Mutating a minibinder against a bacterial DUF7793 protein

The target was a DUF7793 domain-containing protein from a Flavobacteriales bacterium: MNKSINNISLDHAEISLREDGIVEINTKSSSELGIEQCMENQKAYAQLLEAKRYPMIHIVGKYVTIDKKARKYAASEEALRFSVAEAYVITSLAHKILAKFYLKVDKPSVPTKFFSTKVAAENWLKEFL

The starting design was a 63-residue, three-helix minibinder: MKEEILKLLRELYEEYKDIGDMYDAAQALAKYLWSTGGDGSVDIDDEEFDEELDKIVEEFENQ

The predicted pose of the binder on its target:
């Protein structure tokens, strides 16, 4: 990691490259994610990351939603080009329901799993370091 | 409460299956749970609920 920037603050998220090589995306509560937020994430990844794939951990804030275009883009190979695996930490039943349908409907192009704790997510992602 | 949530999911799926996808039904349920406070009524790690939810998701995929 030779870059001098390791954290980017967006209106909807904080995105950082951790010292352990995991990319952390903290999506702020009540964010309504559209294609614009997806593109801002992509720009952040391009600034933070080298030309390789990283394990990514998403910490999902309460009441976060994503519209259909953004959801389909987020699962695409283009959107996941910096990712070797996607872990989502979710703390509510509503998001668990959404997660299960996301996996079936959009079929993300890299390994993707949902977890109720950050520790479980990190343990899984270590397999991809 | 678990059974009521799963029943509502099935009802929403019937409303949305011809005009959207099954994620749209799930999101309608999520918004309902948030508006009523039901989101915290079932432990996110409840294994029985998780198994029943997986069965429903498989059922909807196969329709």
């Amino acid at each position: 990691m030779n870059k001098s920037i390791n954290n980017i603050s967006l209106d909807h998220a904080e995105i950082s490259l951790r010292e352990d090589g995991i990319v952390e995306i903290n999506t702020k509560s009540s964010s309504e994610l559209g294609i614009e937020q997806c593109m801002e994430n992509q720009k952040a990844y391009a600034q933070l990351l080298e030309a390789k794939r990283y394990p990514m951990i998403h910490i999902v804030g309460k009441y976060v939603t994503i519209d259909k275009k953004a959801r389909k883009y987020a699962a695409s190979e283009e959107a996941l080009r910096f990712s070797v695996a996607e872990a989502y930490v979710i703390t509510s039943l509503a998001h668990k329901i959404l997660a299960k349908f996301y996996l079936k409907v959009d079929k993300p192009s890299v390994p993707t799993k949902f977890f109720s704790t950050k520790v479980a997510a990190e343990n899984w992602l270590k397999e991809f370091l | 409460m678990k059974e009521e949530i799963l029943k509502l999911l099935r009802e929403l799926y019937e409303e949305y299956k011809d005009i959207g996808d099954m994620y749209d039904a799930a999101q309608a349920l999520a918004k309902y749970l948030w508006s009523t406070g039901g989101d915290g009524s079932v432990d996110i790690d409840d294994e029985e609920f998780d198994e029943e939810l997986d069965k429903i998701v498989e059922e909807f995929e196969n329709q």

The site centred on a target helix bearing hydrophobic Leu93, Ala94, Ile97, Leu98 and Phe101, with positively charged Lys68, Arg71, Lys96, Lys100 and Lys104 around them. All structures and binding outcomes here were computed, not measured. Each mutant was made from the best binder so far, the template. Below, residues numbered 63 or higher are the target's, and the rest are the binder's.

The first mutant combined Ala30Glu, Phe49Gly and Glu58Tyr. Ala30 had rested against Ala94 and Leu98, Phe49 against Leu93, and Glu58 had paired with Lys104. With these mutations, the modelled complex seemed far more loosely bound. No reliable pose emerged, but burying a charge and removing an aromatic ring were both plausible causes.

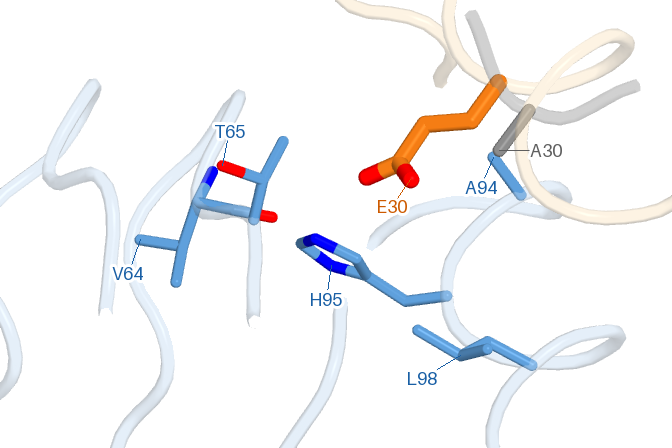
Ala30Glu near target Ala94 and Leu98, with the old side chain gray, the new one orange and target residues blue. The close-ups each come from a single predicted structure, whose polar contacts are dashed; the text counts only contacts that most of the models share.

Next came Ala30Tyr, Asp50Tyr and Val57Glu. Ala30 had faced Ala94 and Leu98, Asp50 had formed salt bridges with Lys96 and Lys100, and Val57 had touched Phe101 and Lys104. Versus the template, this mutant was predicted to be a much weaker binder. Its placement was also uncertain. Position 30 may have lacked room for large side chains, though neither mutant isolated it.

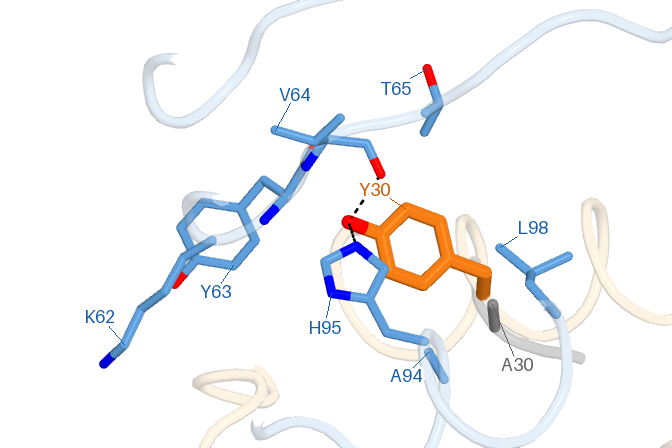
Ala30Tyr near target Ala94, His95 and Leu98.

Leu33Phe and Asp39Glu changed two neighbours of Ala94. Asp39 had also hydrogen-bonded to Ser92 and the backbone of Leu93 and Ala94. Due to the pair, the predicted interaction was severely undermined. Phe33 found no lasting contact, while Glu39 kept the backbone bonds but lost Ser92, perhaps being too long to cap the target helix neatly.

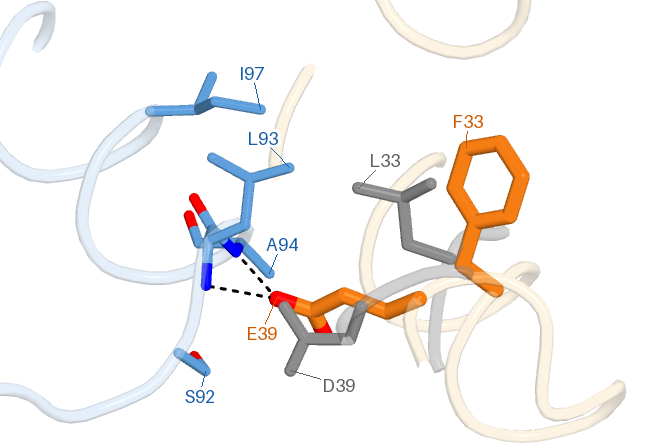
Asp39Glu and Leu33Phe near target Ser92, Leu93 and Ala94.

Met22Pro, Lys31Tyr and Gly38Ala followed. Met22 had lain against Phe101, Lys104 and Val105, Lys31 had grazed Thr65, and Gly38 had no regular partner. With these changes, the modelled complex seemed more tightly bound, and this became the template. Pro22 retained Phe101 and Val105, and Tyr31 settled onto Thr65. Proline may have steadied the start of the binder's second helix while tyrosine added packing.

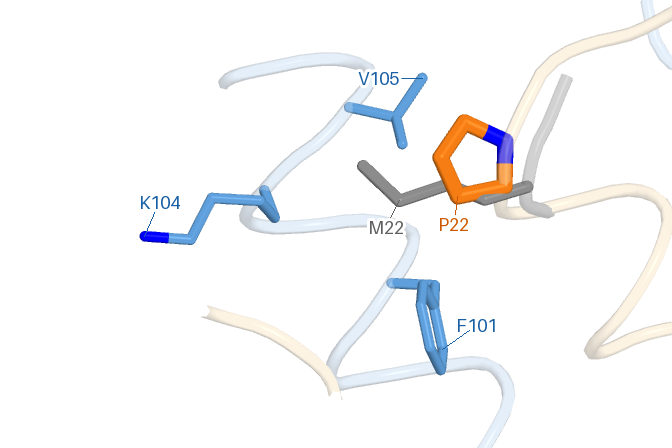
Met22Pro near target Phe101, Lys104 and Val105.

Leu53Asp and Glu61Pro replaced a leucine touching Ile97 and Lys100 and a glutamate touching Lys104. Against the new template, the mutant was expected to bind far more weakly. Asp53 formed a salt bridge with Lys104, and Pro61 had no stable contact. The new charge pair probably could not repay the lost hydrophobic packing.

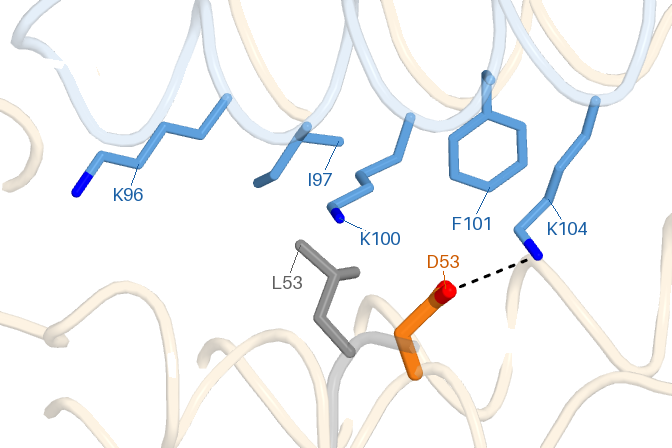
Leu53Asp near target Ile97, Lys100 and Lys104.

Another mutant carried Ile5Lys, Asp21Pro and Tyr23Glu. Ile5 had brushed Leu93 and Ile97, Asp21 had paired with Arg71 and Lys72, and Tyr23 had nestled among Arg71, Leu98, Phe101 and Tyr102. These mutations badly undermined the computed interaction. There was no trustworthy pose to inspect, but exchanging a well-surrounded ring for a charge was a likely contributor.

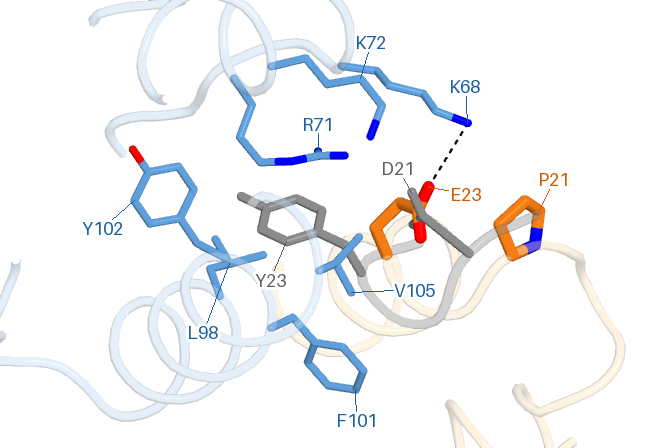
Tyr23Glu and Asp21Pro near target Arg71, Leu98 and Phe101.

Ile44Pro and Phe60Ile altered two loop residues. Ile44 had contacted Ile90, Thr91, Ser92 and Lys96, and Phe60 had met Phe101. With both, the modelled complex seemed about as tightly bound, so the template stayed. Pro44 kept only Ser92 and a backbone hydrogen bond to Lys96, while Ile60 reached Phe101 and Lys104. A loss and a gain may have cancelled.

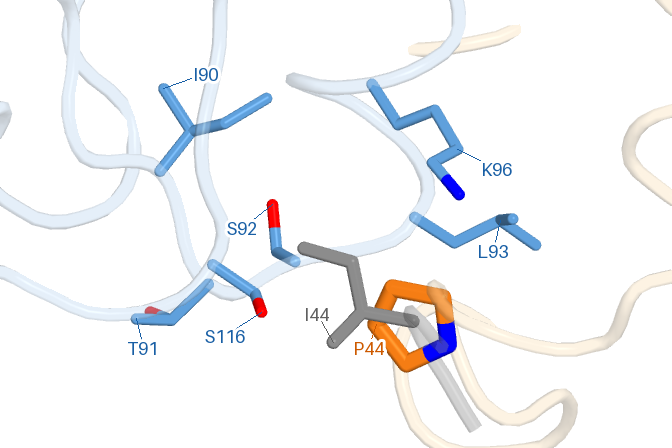
Ile44Pro near target Ile90, Ser92 and Lys96.

Ala26Phe, Gln27Phe and Val57Met enlarged three side chains. Ala26 had touched Phe101, Gln27 had skimmed Ile66 and Leu98, and Val57 had met Phe101 and Lys104. Versus the template, predicted binding was much weaker. All three made additional contacts, but Asp21 lost its salt bridges and Leu9 left Phe101. The extra bulk may have shifted the binder's seating.

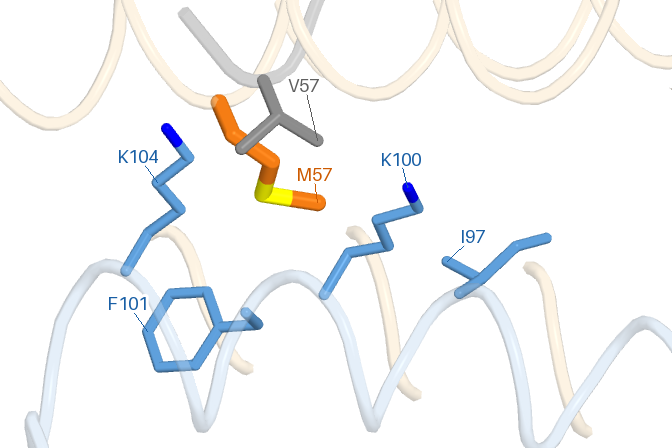
Val57Met near target Lys100, Phe101 and Lys104.

Then came Pro22Gln, Asp24Glu and Tyr31Lys. Pro22 had contacted Phe101 and Val105, Asp24 had paired with Lys68, and Tyr31 had leaned on Thr65. Due to these changes, the predicted interaction was undermined. Gln22 gained a hydrogen bond to Lys104, but Glu24 and Lys31 only grazed the target. Losing those contacts, or proline's rigidity, could explain the decline.

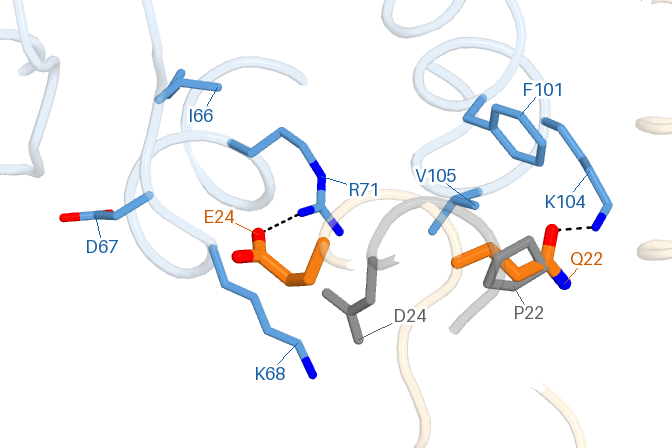
Pro22Gln and Asp24Glu near target Lys68, Phe101 and Lys104.

Glu4Lys was tried with Phe60Ile. Glu4 had no consistent target contact, and Phe60 had touched Phe101. With this pair, the modelled complex seemed more tightly bound, and both mutations entered the template. Ile60 lay against Phe101, Lys104 and Val105, suggesting a better fit for the branched side chain. Lys4 had no steady partner either, though an indirect contribution remained possible.

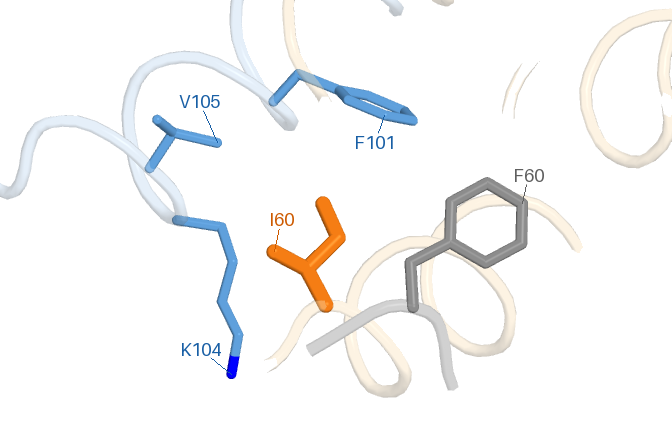
Phe60Ile near target Phe101, Lys104 and Val105.

Asp21Asn, Tyr31Phe and Phe49Leu came next. Asp21 had touched Lys68 and paired with Arg71, Tyr31 had met Thr65, and Phe49 had covered Leu93 and Ile97. Compared with the updated template, this was predicted to be a far weaker binder. Phe31 kept Thr65, but Asn21 lost the salt bridge and Leu49 lost Ile97. Both charge and hydrophobic reach may have mattered.

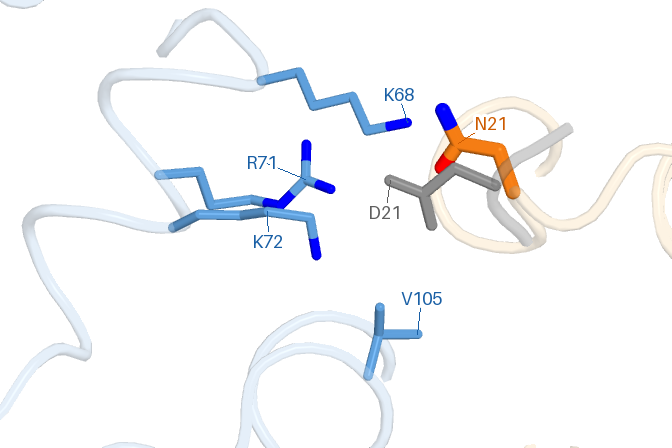
Asp21Asn near target Lys68 and Arg71.

Asp39Arg and Ile56His replaced the aspartate bonded to Ser92, Leu93 and Ala94, and an isoleucine that brushed Phe101. Together they severely undermined the computed interaction. Neither new residue held a target contact. Backbone amides at the start of a helix favor a hydrogen-bond acceptor, so arginine probably could not stand in for aspartate.

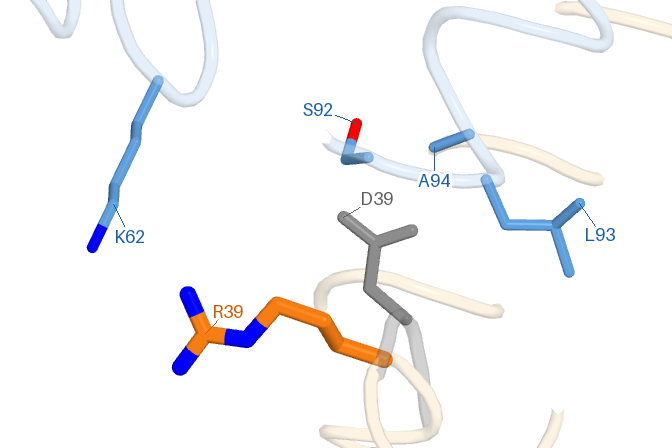
Asp39Arg near target Ser92, Leu93 and Ala94.

Ile44Leu, Asp54Trp and Asn62Asp were then combined. Ile44 had contacted Ile90 through Ser92, Lys96 and Ser116, Asp54 had paired with Lys100, and Asn62 had hydrogen-bonded to Lys107. With these mutations, the modelled complex seemed about as tightly bound, and none was kept. Leu44 preserved most contacts, Trp54 had no lasting partner, and Asp62 formed a salt bridge with Lys107, possibly offsetting the one lost.

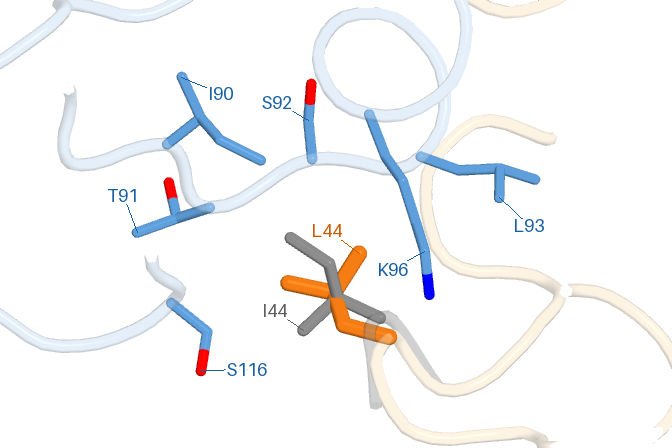
Ile44Leu near target Thr91, Ser92 and Lys96.

Ile19Ser and Glu61Leu changed loop residues that had no stable target contacts in this template. The mutant was predicted to be a roughly equal binder, and the template stayed. Ser19 remained unengaged and Leu61 reached Lys104 and Val105, but Leu9, Ala26 and Phe49 lost Ile97, perhaps balancing the gain.

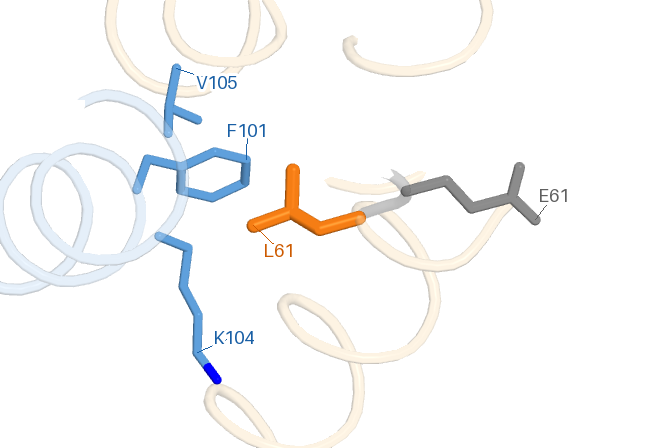
Glu61Leu near target Lys104 and Val105, with the old binder laid onto the new pose.

Glu61Leu was also paired with Leu12Asn. Neither original residue had consistently touched the target. Due to this combination, the predicted interaction was undermined. Leu61 met Lys104, while Asn12 stayed off the interface. Since Glu61Leu had been tolerated before, suspicion fell on Asn12, which may have loosened the binder's own hydrophobic packing.

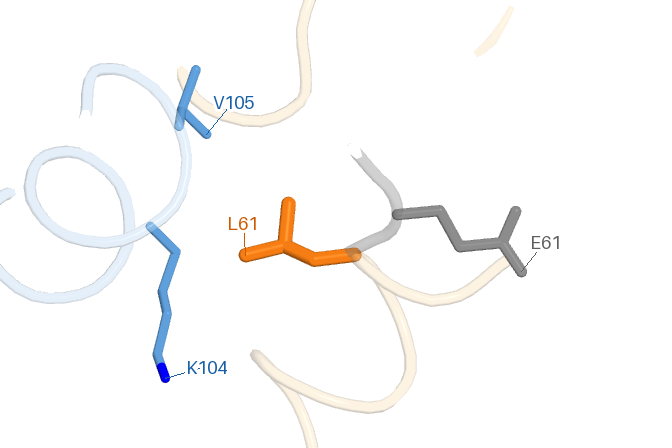
Glu61Leu near target Lys104 and Val105.

Leu33Phe and Asn62Glu replaced a leucine against Ala94 and an asparagine bonded to Lys107. With them, the modelled complex seemed far more loosely bound. Phe33 touched Leu93, Ala94 and Ile97, and Glu62 paired with Lys107, so the contacts did not explain the drop. Both mutants containing Phe33 fared badly, hinting that the ring fitted poorly.

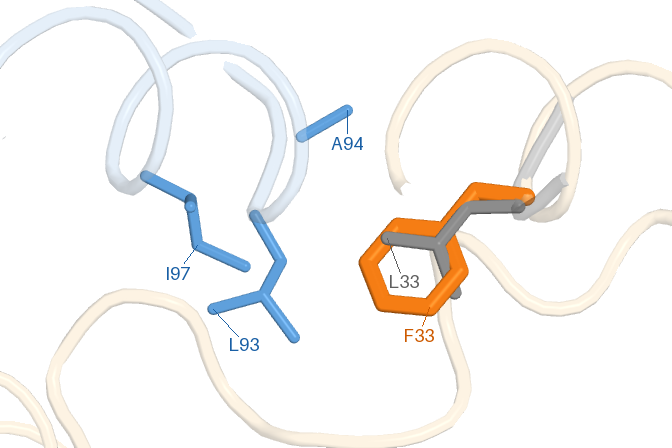
Leu33Phe near target Leu93, Ala94 and Ile97.

The best design, predicted to bind far better than the start, carried Glu4Lys, Met22Pro, Lys31Tyr, Gly38Ala and Phe60Ile: MKEKILKLLRELYEEYKDIGDPYDAAQALAYYLWSTGADGSVDIDDEEFDEELDKIVEEIENQ

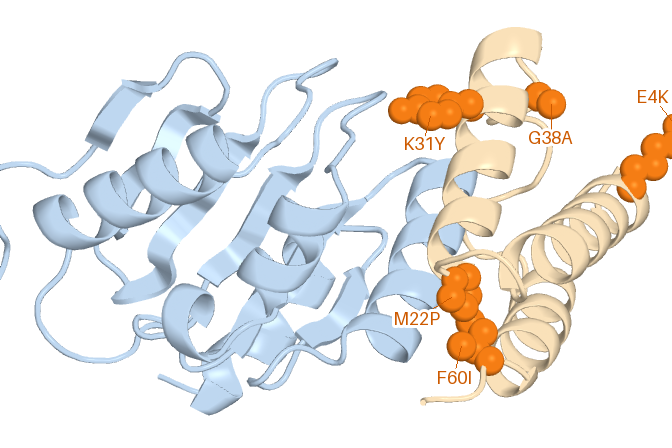
The final complex, with the target pale blue, the binder pale orange and side chains changed from the start as orange spheres.

Overall, the predictions favored a close-fitting hydrophobic face against the target helix: aromatic Tyr23 and Phe49, small Ala26 and Ala30, and aliphatic Leu33, Leu53 and Val57. Trp34, never mutated, lay against Tyr63, Thr65, Ala94 and His95. At the edges they favored Pro22, Tyr31 and Ile60, with short acidic side chains at 39 to cap the target helix and at 21 to meet Arg71.

Because mutations always came in groups, these preferences remained inferences. Positions 44 and 54 appeared tolerant. The predictions disfavored putting charges into the hydrophobic face, crowding it with larger side chains, or removing the acids at 21 and 39, even when new contacts appeared elsewhere.